# Fitting a minibinder to the strand edges of a secretion protein

An exposed β-strand presents a binder with a double chemical problem. Its backbone needs hydrogen-bond partners in the proper register, while the surrounding side chains, some oily and some charged, need neighbors of matching shape and polarity. Here the site belonged to a bacterial type II secretion system protein E domain-containing protein, and the binder was 65 residues long. All structures and binding outcomes below came from computation, not experiment.

Target sequence: MVLSTLHTNDSASAVTRLVDMGIEPFLVASSLTAVIAQRLVRRLCFDCRVPYSPSPEQWREIGLAGSPSGSFYQAPGCPACMSTGYRGRAGIFEILVVDDRLRALILTRADSEGIREHALARGMRTILASGAAKVREGITSVEEVLRVTREE

Starting binder: PPDEVTVIVIKNEDDEDRNIFILSARGGVDTEELIEKVIDAVLENVEPEDPEELKELLEKAIRDV

Predicted complex (target, then binder):
């Protein structure tokens, strides 16, 4: 089933949106198991990608702490990728799992901020952190992660 | 009522790169069946992915509940 009219950008907001659409909170709390937010980024072309040293700005923009280390990748383009620098797509994910505490938050009609805070405290990896990992692995570029994670 | 797993896919009509998958289980659905249905739903709605990465993430997240 596809709900194309539901505007939500992250996993926690999707939970509150279900209640806002008129689904009884006790039904949401008792039946909801998980919410997965997915963003698709283009994969760097492995035939032409080249390493470079990350700048402090890029490091910070994708949420990494400390001083830049290792390599990021960019791709100038080649015949294999039809000069785009990219071939295929990869997913980055944020998985919100409903535990008993989260069910209690849903029952009391907590806002998305409260739900997100709980999920993060329990160890949910953000979409940005998922994207940053793929940048460090050389699977995609900083530009692709920023493209799908910025609200603007 | 029979056991069932429902996967609801929410797509942004203006941006196909942004998807939300909502997982709802009713009855005594086991973890393996839940994970299989989620993987199937993701693969039906997106370009080819590495399903083993997503499977591992789901297993870790659900097992810790």
């Amino acid at each position: 089933m596809v709900l194309s009219t539901l505007h939500t950008n992250d996993s926690a907001s999707a939970v509150t949106r279900l209640v806002d659409m008129g689904i009884e909170p006790f039904l949401v709390a008792s039946s909801l198991t998980a919410v997965i937010a997915q963003r698709l980024v283009r994969r760097l072309c492995f035939d032409c990608r080249v390493p470079y040293s990350p700048s402090p700005e890029q490091w910070r923009e994708i949420g990494l702490a400390g001083s830049p280390s290792g390599s990021f990748y960019q791709a100038p383009g080649c015949p294999a990728c039809m000069s785009t620098g990219y071939r295929g797509r990869a997913g980055i994910f944020e998985i919100l799992v409903v535990d008993d505490r989260l069910r209690a938050l849903i029952l009391t009609r907590a806002d998305s901020e409260g739900i997100r805070e709980h999920a993060l405290a329990r160890g949910m990896r953000t979409i940005l952190a998922s994207g940053a990992a793929k940048v460090r692995e050389g699977i995609t570029s900083v530009e692709e992660v920023l493209r799908v994670t910025r609200e603007e | 009522p029979p056991d069932e797993v429902t996967v609801i896919v929410i797509k942004n009509e203006d941006d196909e790169d942004r998807n939300i998958f909502i997982l709802s289980a009713r009855g005594g659905v086991d973890t393996e069946e839940l994970i299989e249905k989620v993987i199937d739903a993701v693969l039906e709605n997106v370009e080819p992915e590495d399903p083993e990465e997503l499977k591992e993430l789901l297993e870790k997240a659900i097992r810790d509940v």

The binder's first strand paired with target M1 and L3, and its second ran along the target from S31 to Q38. Its second helix covered target F93 and I95. Each candidate was made from, and compared with, the working design, meaning the best so far. Residues below belong to the binder unless assigned to the target.

## The strands and their flanking loops

The first candidate combined V46->S and D50->E in the loop between the helices. V46 had rested against target L40, while D50 had no lasting partner. The modelled interface improved, and both mutations entered the working design. S46 kept that contact and hydrogen-bonded to target Q38, and E50 formed salt bridges with target R43 and K134. The new hydroxyl, glutamate's longer reach, or both may have helped.

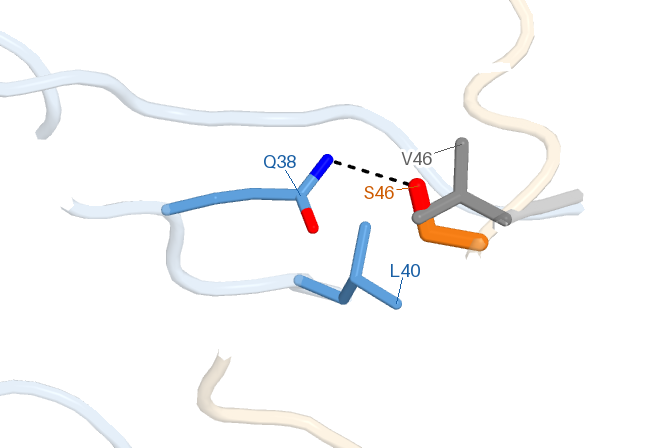
V46->S beside target Q38 and L40, with the old side chain gray, the new one orange and target residues blue. Dashes in these pictures mark polar contacts in a single prediction; some don't hold up in repeat predictions, and the text doesn't count them.

Next came I8->V, F21->V and E50->D. On the first strand, I8 had touched target L3; on the second, F21 had paired with target I36 and leaned on target Q38. E50 had bridged to target R43 and K134. The modelled interface deteriorated sharply, leaving no reliable pose. Since the starting binder had docked with D50, lost strand packing was a plausible contributor.

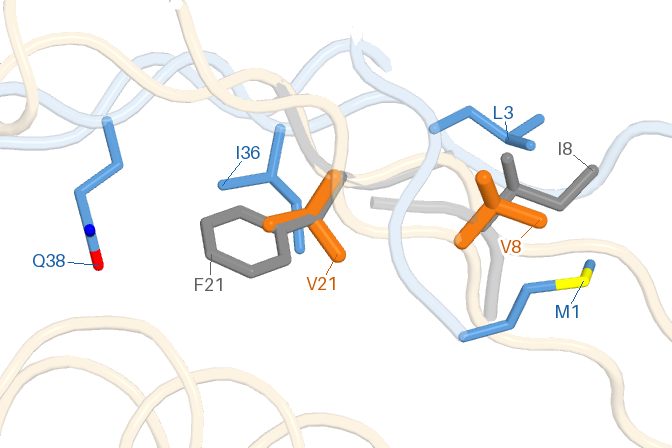
F21->V and I8->V with target M1, L3, I36 and Q38.

V7->D and D17->Y altered a first-strand residue that grazed target M1 and a loop residue that held target L40 and formed salt bridges with target R89 and R147. With this pair, the modelled interface deteriorated. D7 remained marginal, Y17 retained the target L40 contacts without the bridges, and V9 lost its backbone pairing. Either lost charge attraction or a disturbed first strand could have been responsible.

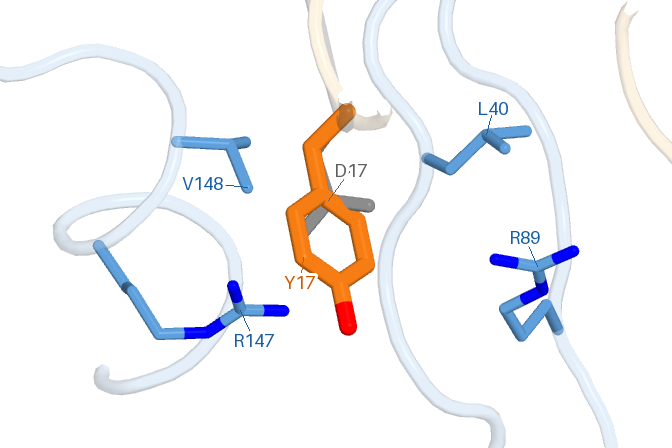
D17->Y among target L40, R89, R147 and V148.

Another candidate carried L23->Q, A25->L and V38->Y. In the second strand, L23 had paired with and lain against target T33 and A34, and A25 had paired with target S31. V38, in the first helix, had touched target I36. A large deterioration of the modelled interface followed, and the binder could not be placed with confidence. Added bulk or buried polarity may have disrupted the fit.

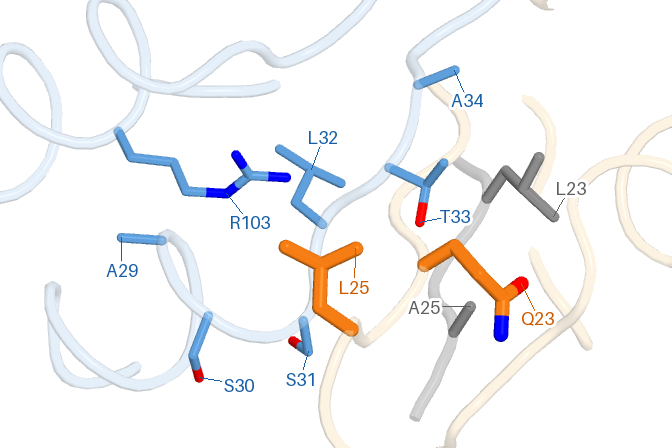
L23->Q and A25->L laid onto the earlier design's pose, near target S31, L32, T33 and A34.

A25->S, tried alone, made a smaller change opposite target S31. The modelled interface was essentially unchanged, so alanine stayed. Serine preserved the backbone bond and added a hydrogen bond to target T33, which perhaps only repaid the cost of taking its hydroxyl out of water.

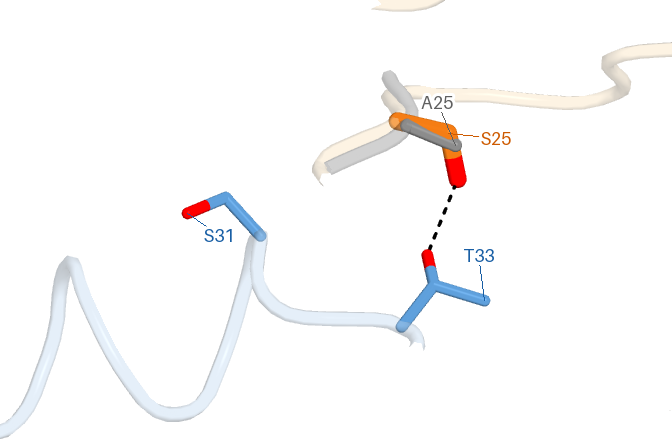
A25->S beside target S31 and T33.

E13->V, E16->V and R18->L spanned the loop between the strands and the start of the second. The glutamates had brushed target S4 and L40, respectively. R18 had lain against target R39 and V148 and hydrogen-bonded to the backbone of target R147 and R150. The modelled interface deteriorated. V13 met target S4 and T5, V16 had no steady partner, and L18 touched target N9 and R39. Arginine's hydrogen bonds may have been worth more than relief from the neighboring positive charge, although its role was not isolated.

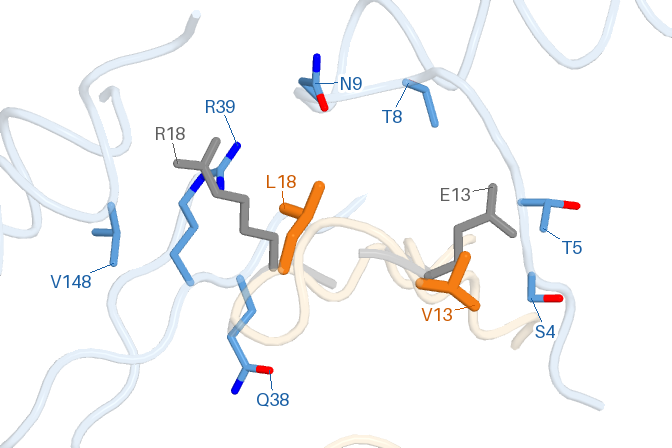
R18->L and E13->V with target S4, T5, N9, R39 and V148.

I22->L moved the branch point of a second-strand side chain that touched target L18 and V35. This left the modelled interface about level, and it was not adopted. Leucine kept both partners and reached target L32, suggesting that this hydrophobic patch accepted either shape.

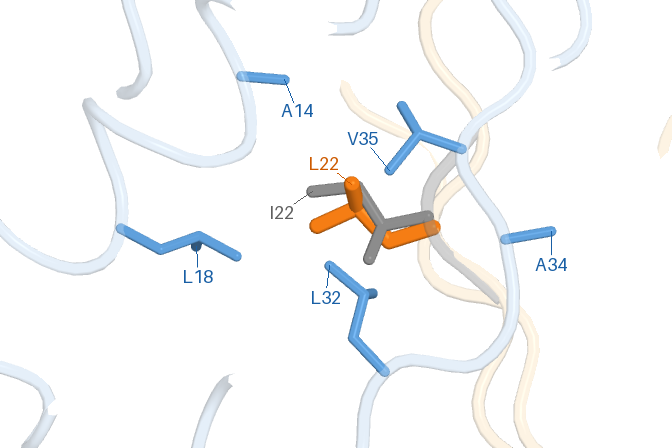
I22->L among target A14, L18, L32, A34 and V35.

## The charged rim and the helical face

E49->N removed a loop charge lying against target R43. The modelled interface held steady, and the working design kept glutamate. N49 had no persistent contact, so the original one was probably dispensable.

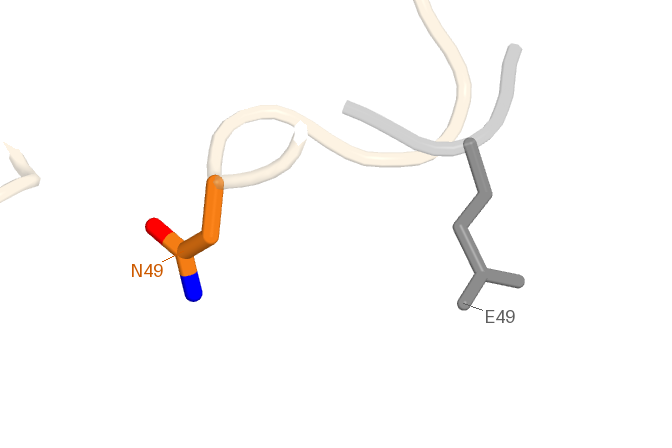
E49->N, with the old binder laid onto the new pose and no target residue near enough to draw.

N12->M, R18->F and V38->E were then combined. N12, on the first strand, had skimmed target N9; R18 had bonded to the backbone of target R147 and R150; and V38 had contacted target I36. The modelled interface deteriorated severely, and no dependable pose emerged. Phenylalanine's ring could not replace arginine's hydrogen bonds, and a carboxylate beside target I36 was probably costly as well.

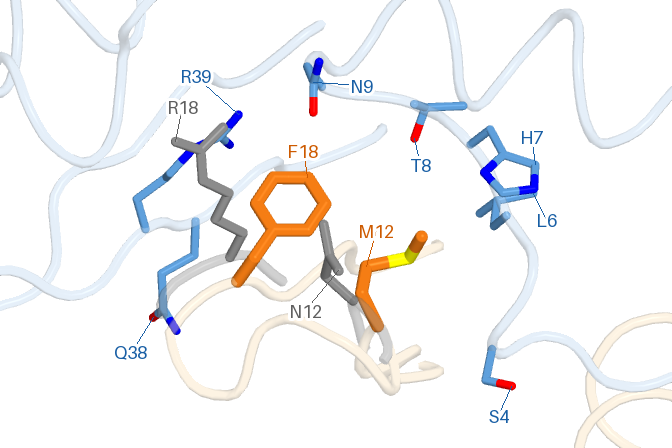
R18->F and N12->M near target T8, N9, Q38 and R39.

In the second helix, L58->R replaced a leucine nestled against target I36 and I95. Here the modelled interface deteriorated. R58 found no stable partner, the binder shifted, and some first-strand contacts disappeared. This lone mutation suggested that the patch needed a nonpolar partner, since burying a charge there would have been expensive.

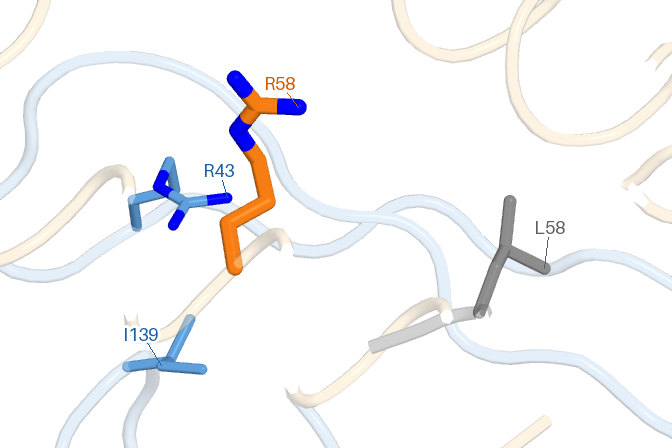
L58->R with target R43 and I139, the old binder laid onto the new pose.

I10->F accompanied another try of D17->Y. On the first strand I10 had touched target L6, while D17 had engaged target L40, R89 and R147. The modelled interface deteriorated greatly, with no trustworthy placement. The earlier Y17 candidate had still docked, so crowding by F10 may have compounded the missing charge.

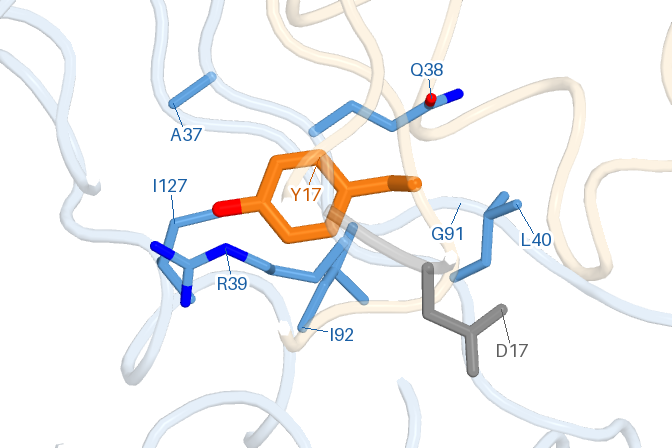
D17->Y laid onto the earlier design's pose, near target Q38, R39 and L40.

E16->R reversed a loop charge at the fringe of target L40. Little changed in the modelled interface, and the mutation was set aside. Arginine made the same glancing contact, consistent with a position facing mostly solvent.

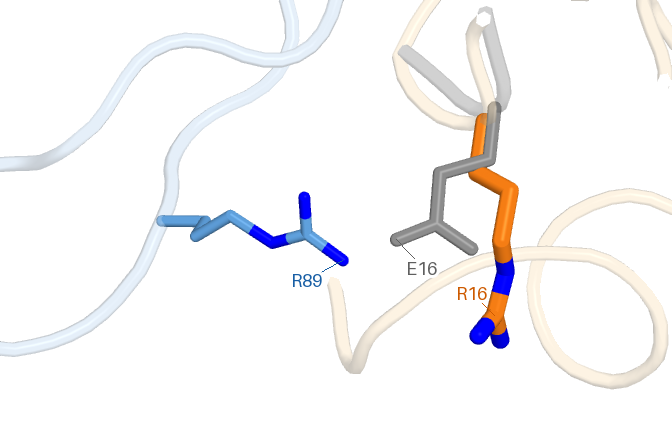
E16->R near target R89.

E16->R returned with A25->M and E50->F. E16 had grazed target L40, A25 had paired with target S31, and E50 had bridged to target R43 and K134. The modelled interface deteriorated markedly, and the pose became uncertain. Because E16->R alone had been neutral, suspicion fell on methionine's bulk or the loss of the salt bridges.

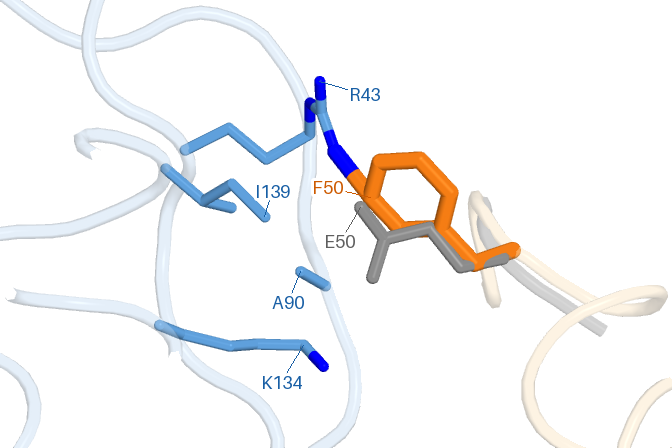
E50->F among target R43, A90, K134 and I139.

D17->L and E53->Y exchanged the loop aspartate facing target R89 and R147 and a second-helix glutamate paired with target K134. The result was a steep deterioration of the modelled interface, without a credible pose. Neither replacement could form a salt bridge, which probably left these basic residues poorly matched.

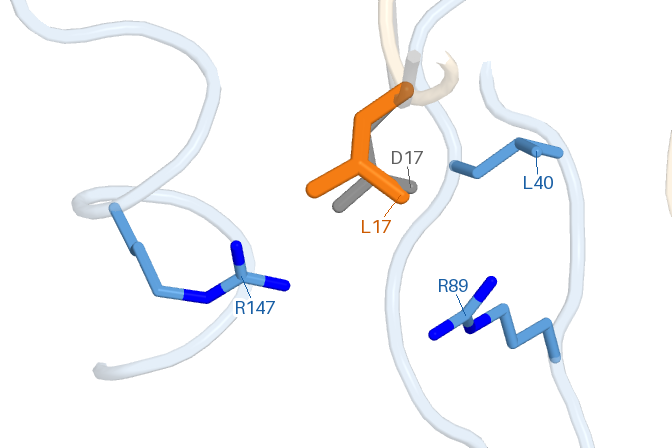
D17->L beside target L40, R89 and R147.

## The central strand and its surroundings

L23->V shortened the second-strand side chain lying over target T33 and A34. The modelled interface improved, and this candidate became the working design. V23 kept the backbone pairing and the packing against target A34. Elsewhere, the A25 backbone bonded to target T33 and V42 reached target F93. Valine's compact shape and preference for β-strands may have seated the binder better.

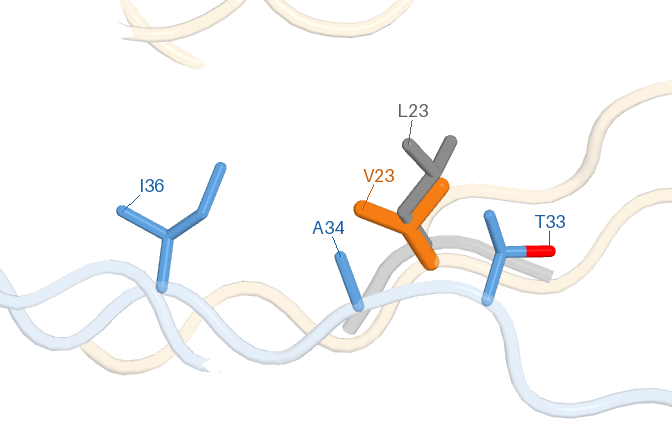
L23->V with target T33, A34 and I36.

F21->Y, P48->V and I62->F followed. F21 had lain across target I36 and Q38. P48, in a loop, had scarcely reached target Q38, L40 and G91, and I62, in the second helix, had only brushed target V97. The modelled interface improved, and all three were carried forward. Y21 added a hydrogen bond to target Q38, V48 stayed peripheral, and F62 covered target T33, A34 and V97. E47 also regained a salt bridge with target R89. The hydroxyl and the fuller packing were plausible causes, but their effects could not be separated.

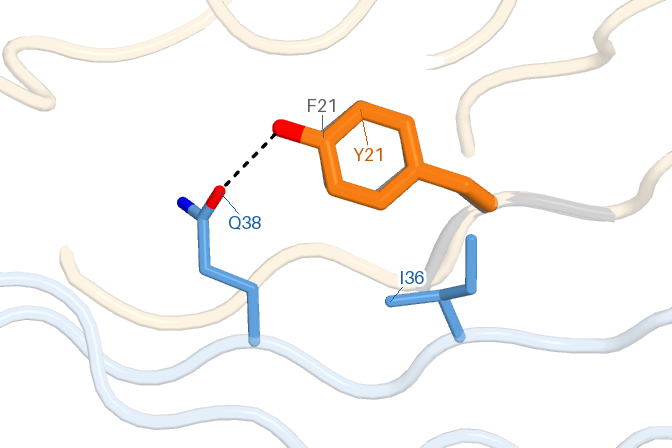
F21->Y against target I36 and Q38.

E47->G removed the loop side chain that bridged to target R89. The modelled interface remained much the same, and E47 was retained. Glycine made only faint contact with target L40 and R89. The bridge may have mattered little because D17 already served that arginine.

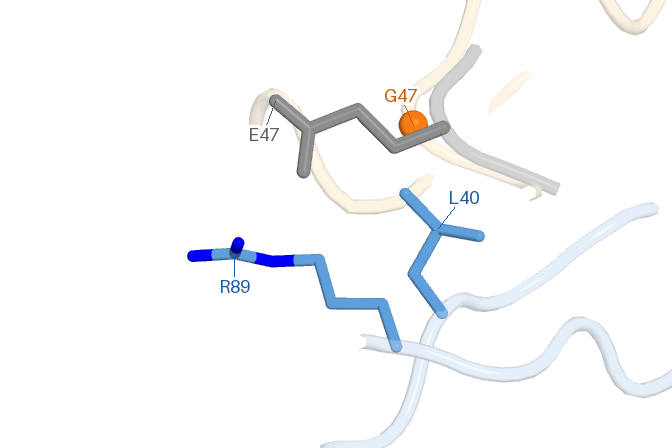
E47->G near target L40 and R89.

## The whole interface

The best design carried F21->Y, L23->V, V46->S, P48->V, D50->E and I62->F. Its interface was confidently predicted and greatly improved over the starting model.

Final binder: PPDEVTVIVIKNEDDEDRNIYIVSARGGVDTEELIEKVIDAVLENSEVEEPEELKELLEKAFRDV

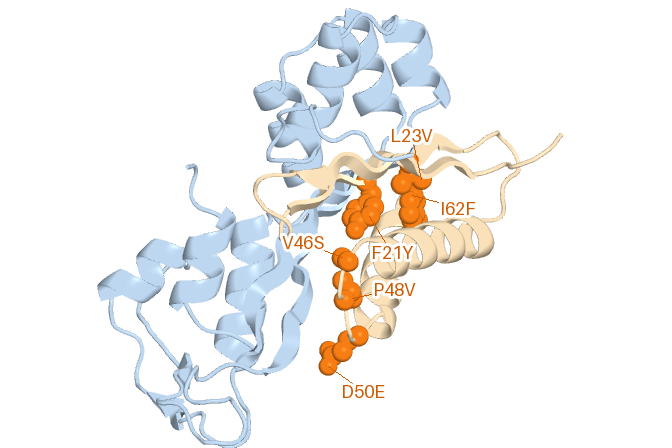
The final complex, with the target pale blue, the binder pale orange and side chains that differ from the start as orange spheres.

The predictions favored a binder that paired its backbone with both target segments, M1 to L3 and T33 to L40. Along the binder's second strand, they favored an aromatic residue at 21, an aliphatic one at 22, compact valine at 23 and a small residue at 25. On the helical face, nonpolar L58 was preferred to a charge.

Evidence from combined mutations also pointed to acidic side chains at 17, 50 and 53 opposite the target's basic residues, hydrogen-bond donors at 18 and 46, and a large hydrophobe at 62. Positions 16, 47 and 49 tolerated the changes tried. The models argued against putting charge into hydrophobic patches and, less directly, against enlarging positions 10, 25 and 38 or replacing D17 and R18 with hydrophobic residues.